# Designing a minibinder against a bacterial ABC transporter ATP-binding protein

A tryptophan on a loop is the landmark of this site on a bacterial ABC transporter ATP-binding protein. Phenylalanines and leucines add nonpolar surface, while several arginines supply positive charge. Every structure and outcome described here comes from a structure prediction model, with no binding measured.

Target sequence: MSDAFVRLDGVTKRFRERTIVDAVSFDIGEGEIVALLGASGCGKTTLLRLIAGLETPDAGEIWIAGERVAADGCDSVPPRARGLGFVFQDLALWSHLTVAGNLRFVLRCAKLSKPEQRERIDEALRITRIERFAESYPDHLSGGEQQRVAIARALVGRPRLLLLDEPMSSLDTELKGELLAELATLQQQLGVTSLYITHDHAEARALAHRVILMRAGRVERVEMVDRTLPVKQKGSSSSK

Starting minibinder, 66 residues: ARIIIKRKNGREIIRYEVGGQSLELDLDDPPEEKKKQADTFQDFLQIYGPDEEILDAFEEFVEELR

Here is the predicted structure of the unmutated complex.
Amino acid sequence: MSDAFVRLDGVTKRFRERTIVDAVSFDIGEGEIVALLGASGCGKTTLLRLIAGLETPDAGEIWIAGERVAADGCDSVPPRARGLGFVFQDLALWSHLTVAGNLRFVLRCAKLSKPEQRERIDEALRITRIERFAESYPDHLSGGEQQRVAIARALVGRPRLLLLDEPMSSLDTELKGELLAELATLQQQLGVTSLYITHDHAEARALAHRVILMRAGRVERVEMVDRTLPVKQKGSSSSK
Amino acid sequence: ARIIIKRKNGREIIRYEVGGQSLELDLDDPPEEKKKQADTFQDFLQIYGPDEEILDAFEEFVEELR
Repeated sequence: MSDAFVRLDGVTKRFRERTIVDAVSFDIGEGEIVALLGASGCGKTTLLRLIAGLETPDAGEIWIAGERVAADGCDSVPPRARGLGFVFQDLALWSHLTVAGNLRFVLRCAKLSKPEQRERIDEALRITRIERFAESYPDHLSGGEQQRVAIARALVGRPRLLLLDEPMSSLDTELKGELLAELATLQQQLGVTSLYITHDHAEARALAHRVILMRAGRVERVEMVDRTLPVKQKGSSSSK
Repeated sequence: ARIIIKRKNGREIIRYEVGGQSLELDLDDPPEEKKKQADTFQDFLQIYGPDEEILDAFEEFVEELR
């Protein structure tokens, strides 16, 4: 309880007469990678949007980093103040901006000098291995390269919580496998708390420490991934 | 904020500009696809957007797509 970084407590969301998220409770530990797994329409995207503050819960509470960000029809912390990095299913790359420009957009309101912004951008591009495309426009990139830009953009602000909404859904099997392995390594190296939305069992098991299976707006079960994926401690760096 | 309609390879493209940002939608795309795309960029602006004026202008644009 005291080590939960994200906590949902009885979270419910209705649209008209239909309950889409139905009394959902779970937590995410600091540095933990959790996957929400379920079929299309099971409520997983709505739940992700509730955590992000893009939807407001009708009942229940949402806590991030010890702060209650939403409760019973009221948001007390807006999305931009929740410390988020967000990878959209549709990527949402600004086609009129270069790769570097897309990342710089995220830093516009940060209290950073120009050299600090440049350092952040260079770092994010380097760790996602797309620095050679910094001055390219998204339309000139492959789908996999666009994916890396979206991940870099989500990371450039040094978020406390990384939310990924079916980020691999448009990629072919071979490319997906390559990017999954890289994302798993990156998340583990950074130790960023993450919630990954997918309908693909293999993706969930490749990335996550725990898999939360959702059906019809409810948590159906929670599965621990039996493979050794170390949960990185905050501020800890091992020579491993 | 402004809306520009242009032709590109025989298709009509609507370009919405506000605060140095722009979104291009293909007018020949199904209405549901255009709205989904605009909704996603509105969500982006709620998470990453710098100011209220840009967000408000984009919300008006999304509403007009209904």

The binder's first helix lies against target residues L54, F86, F88, W94 and F105. Its third strand and the preceding loop meet the target around H96. Each trial is compared with the baseline, the best design so far.

## The third strand and the first helix

Trial 1 makes Q21L in the binder's third strand, where glutamine rests against target W94 and F105. The variant is a better predicted binder and becomes the baseline. Leucine touches the same rings, and its nonpolar side chain probably suits them better than an amide, although binder T40 and F41 lose some packing.

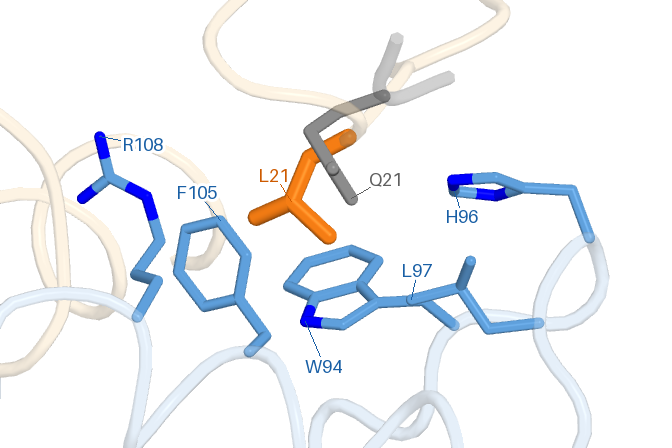
Q21L beside target W94, H96 and F105, with the old side chain gray, the new one orange and target residues blue. Throughout, dashed lines are the polar contacts of just the one model drawn; the description keeps to bonds found in a majority of the models.

Trial 2 tests Y48V in the first helix. The tyrosine hydrogen-bonds to the backbone of target F86 and lies against F105 and V106. Computed binding goes down sharply, so Y48 stays. The model cannot place the variant reliably, plausibly because valine has neither tyrosine's reach nor its hydroxyl.

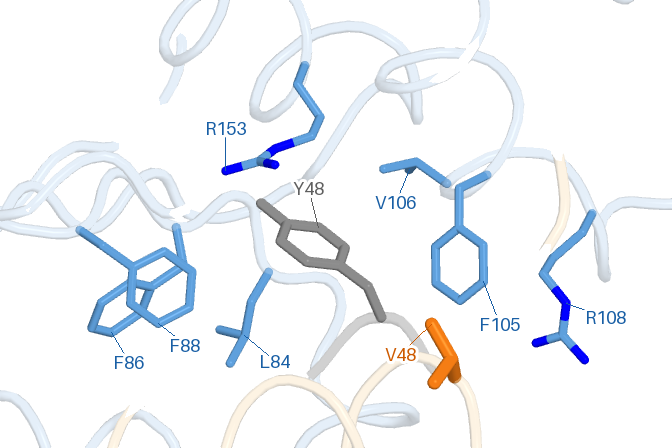
Y48V laid onto the earlier design's pose, near target F86, F105 and V106.

Trial 3 introduces Q46R. This binder glutamine touches target L54 and P79, and its backbone hydrogen-bonds to that of R80. The variant scores about level with the baseline and is set aside. Arginine keeps the backbone bond and adds hydrogen bonds to the backbone of target G53 and L54, but its closeness to the positive R49 may offset them.

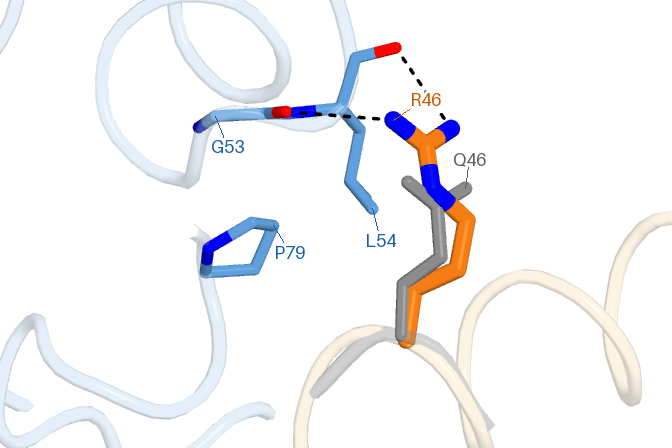
Q46R beside target G53, L54 and P79.

Trial 4 combines F44Y, L45R and D51A. Binder F44 sits among target F88, W94, F105 and R153, while L45 only grazes target F105 and D51 brushes R80. This is a far poorer predicted binder, and the baseline stands. No dependable pose emerges. Adding positive charge and removing negative charge may be costly at an arginine-rich site, but the trial cannot separate the substitutions.

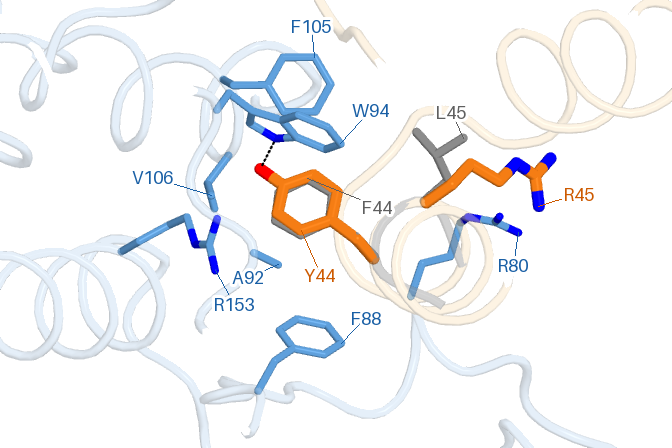
F44Y and L45R with target F88, W94, F105 and R153.

## Around the loop between the helices

Trial 5 makes E52D in the binder's second helix, shortening a glutamate that forms a salt bridge with target R80. Computed binding hardly moves, and E52 is retained. Aspartate makes the same bridge, which suggests that either length serves.

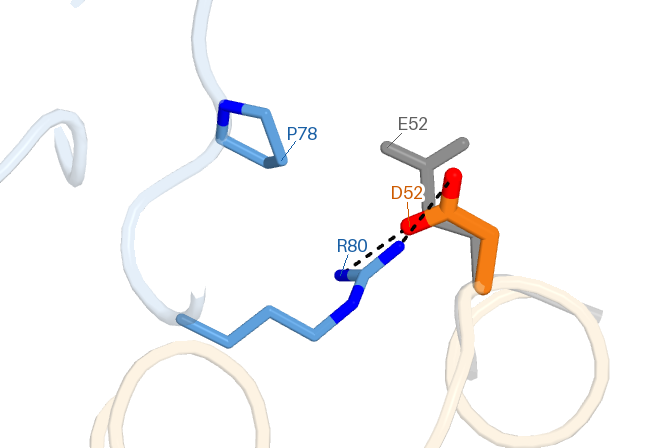
E52D near target P78 and R80.

Trial 6 brings together I3V, S22I and P50A. Binder I3, in the first strand, has no lasting target contact; S22 makes a backbone hydrogen bond to target H96; and P50, in the loop, skims target R80 and R108. The variant scores above the baseline, and all three substitutions are carried forward. I22 keeps the bond and packs against H96, A50 meets target C109, and V3 remains out of contact. The added packing may explain the gain, though no single substitution can be credited.

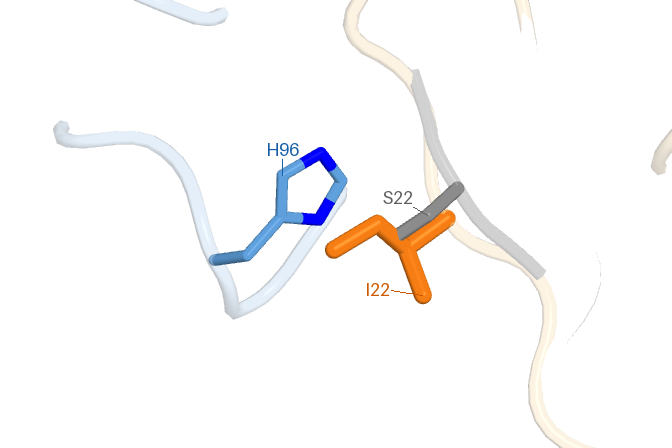
S22I beside target H96.

Trial 7 applies D43P, Y48G and A50L. Binder D43 pairs with target R49 and touches L54, and A50 contacts target C109. Y48 lies against target F86, F88 and V106, with hydrogen bonds to F86 and R108. By the model, the variant is much less likely to bind, and it is dropped. Its placement is uncertain. Proline and glycine both tend to destabilize helices, and losing the tyrosine is a likely contributor given trial 2.

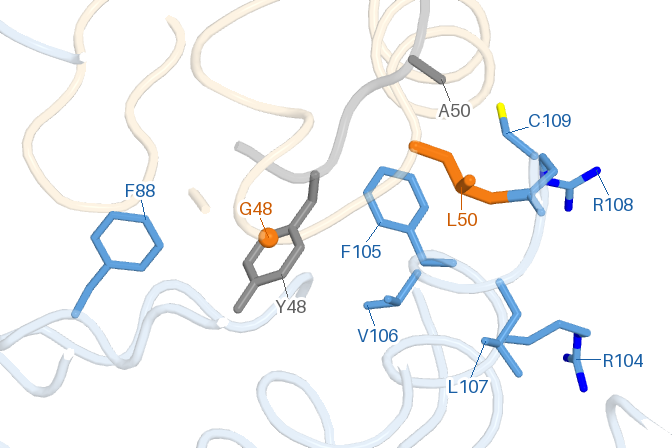
Y48G and A50L with target F88, V106, R108 and C109.

## The helix beside target L54

Trial 8 repeats Q46R on the current baseline, where the glutamine still touches target L54 and P79. Predicted binding is essentially unchanged, so Q46 remains. Arginine preserves these contacts and again bonds to the backbone of target G53 and L54, a reminder that extra hydrogen bonds need not bring a gain.

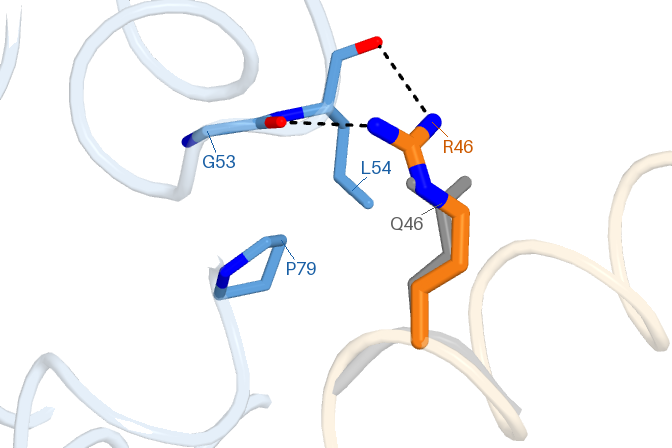
Q46R with target G53, L54 and P79.

Trial 9 tests D43A, replacing the binder aspartate that bridges to target R49 and touches L54. The variant scores alongside the baseline and is not adopted. Alanine loses the bridge but rests against target L54 and F88, while binder Y48 loses some packing. The charge pair appears dispensable.

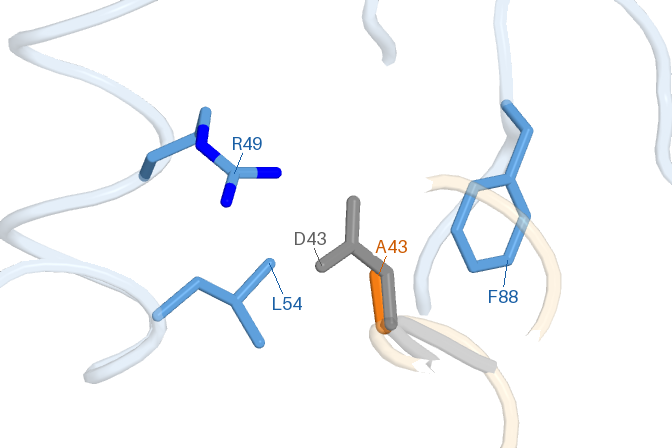
D43A near target R49, L54 and F88.

Trial 10 makes Q46L at the binder position facing target L54 and P79. Computed binding holds steady, as does the baseline. Leucine keeps that packing and the backbone bond to target R80, so the amide seems unnecessary. Elsewhere, binder G19 gains a backbone hydrogen bond to target R108, and binder E52 loses its salt bridge.

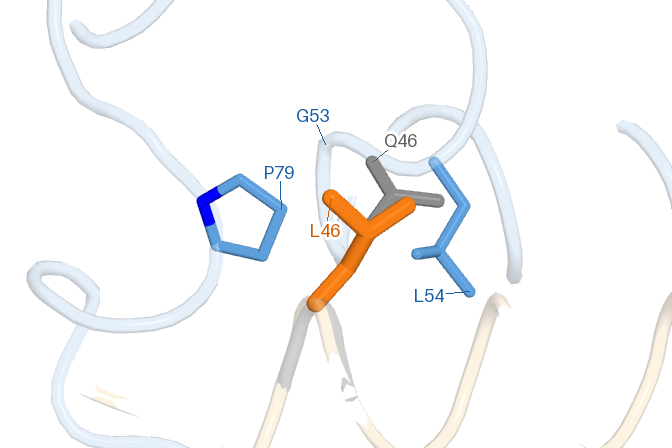
Q46L beside target G53, L54 and P79.

## Contacts near target H96 and R80

Trial 11 introduces I22V, where the binder's isoleucine meets target H96 through packing and a backbone hydrogen bond. The variant is about as likely to bind, by the model, and I22 stays. Valine preserves both interactions, so the extra carbon apparently adds little.

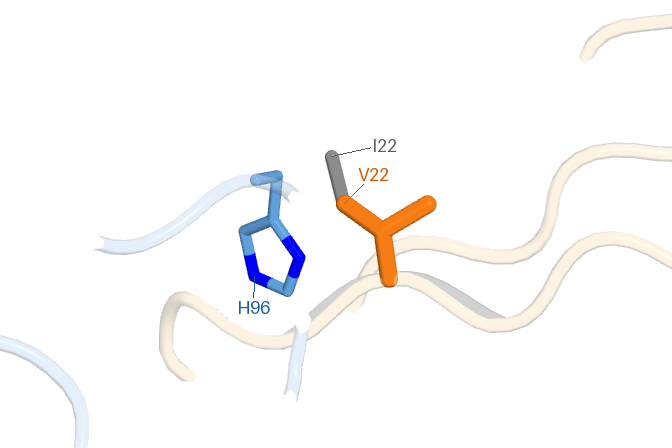
I22V beside target H96.

Trial 12 tests E52M, replacing the binder's salt-bridge partner for target R80. The predicted result is a near tie, leaving the baseline in place. Methionine finds no persistent contact, which suggests that this bridge also contributes little.

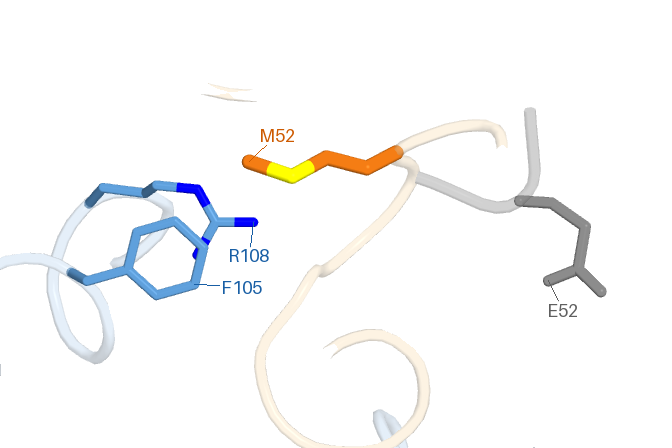
E52M with target F105 and R108, the old binder laid onto the new pose.

Trial 13 makes Q46H, again changing the glutamine against target L54 and P79. It scores much like the baseline and is not kept. Histidine reproduces the packing and the bond to target R80. That bond uses only backbone atoms, which may explain why such different side chains are tolerated.

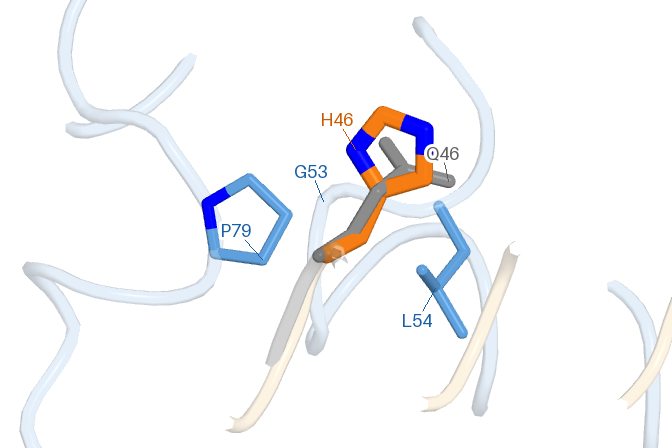
Q46H beside target G53, L54 and P79.

## The aromatic patch and its rim

Trial 14 applies F44Y alone to the binder ring set among target F88, W94, F105 and R153. Computed binding stays about the same, and F44 is retained. Tyrosine keeps those neighbours and adds a hydrogen bond to W94. Although the baseline has since changed, this points to L45R, D51A or the combination as the cause of the loss in trial 4.

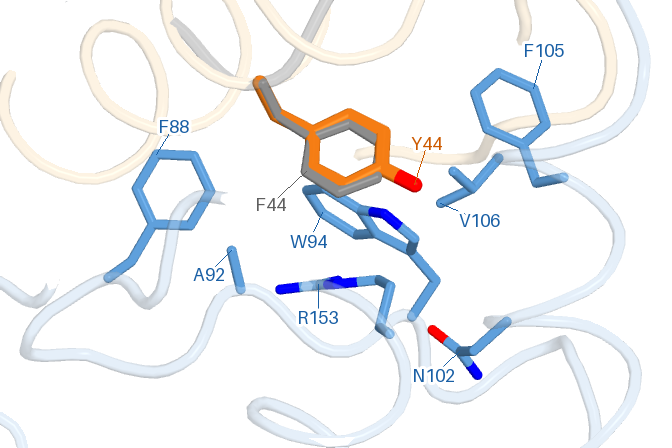
F44Y among target F88, W94, F105 and R153.

Trial 15 combines T40Y, I47L and I54Y. Binder T40 hydrogen-bonds to target D90, I47 nestles against target L54, F86 and F88, and I54 in the second helix just reaches target R108. The variant is a poorer predicted binder and is discarded. Y40 keeps the bond and adds packing against F88 and D90, L47 keeps the same partners, and Y54 has no stable contact. Binder K36 gains a salt bridge to D90, while Y48 loses packing against F86 and F88. That also happened without cost in trial 9, so the contacts do not explain the decline.

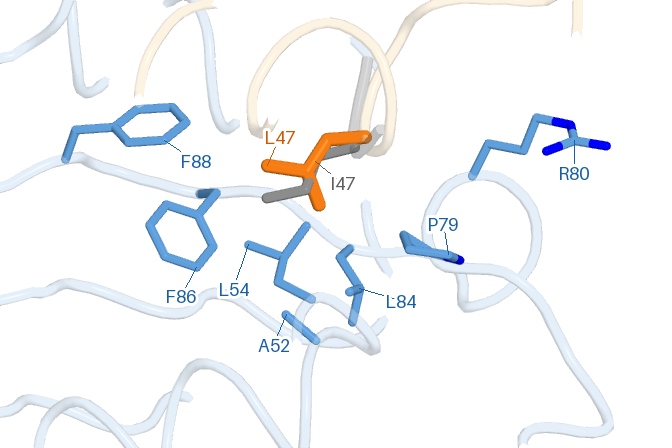
I47L with target L54, F86 and F88.

Trial 16 makes G19M in the loop before the third strand, where the binder's glycine scarcely contacts target F105. Computed binding goes up, and the variant becomes the baseline. Methionine lies against target F105 and R108, probably covering surface that glycine cannot reach, even as binder Y48 loses packing against target F86 and F88.

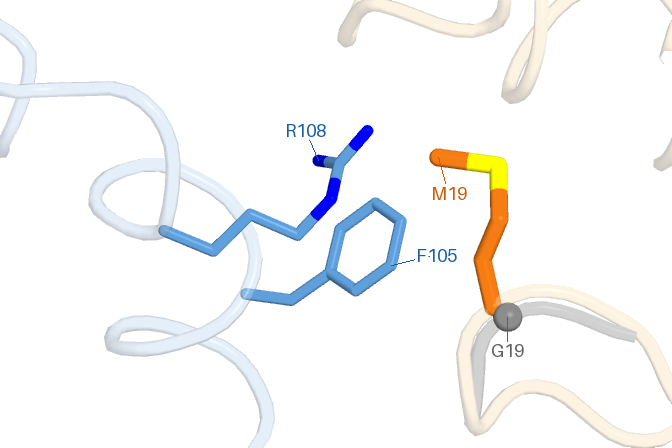
G19M beside target F105 and R108.

## The whole interface

The best design comes from trial 16 and carries I3V, G19M, Q21L, S22I and P50A. It scores far above the starting design, and its interface is predicted with confidence.

Final sequence: ARVIIKRKNGREIIRYEVMGLILELDLDDPPEEKKKQADTFQDFLQIYGADEEILDAFEEFVEELR

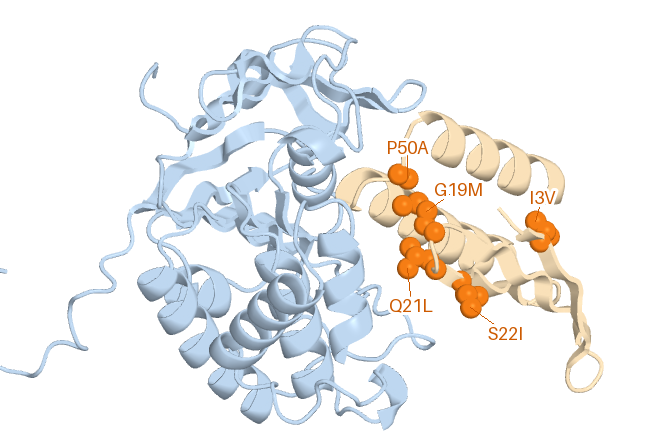
The final complex, with the target pale blue, the binder pale orange and side chains that differ from the start as orange spheres.

The predictions favor a binder that covers the target's aromatic patch with nonpolar side chains: leucine at 21 against W94 and F105, methionine at 19 against F105 and R108, and phenylalanine or tyrosine at 44. They favor keeping tyrosine at 48, which reaches the backbone of target F86. Binder I47 packs against target L54 and F86, though it was never varied alone, and either isoleucine or valine suits position 22 beside target H96.

Binder position 46 accepts varied side chains, and the salt bridges from 43 and 52 can each be given up with little computed effect. The clearest thing to avoid is a small residue at 48. Proline or glycine in the first helix, added positive charge around 45 and 51, and the set T40Y, I47L and I54Y also look unfavorable, although that evidence comes only from combined substitutions.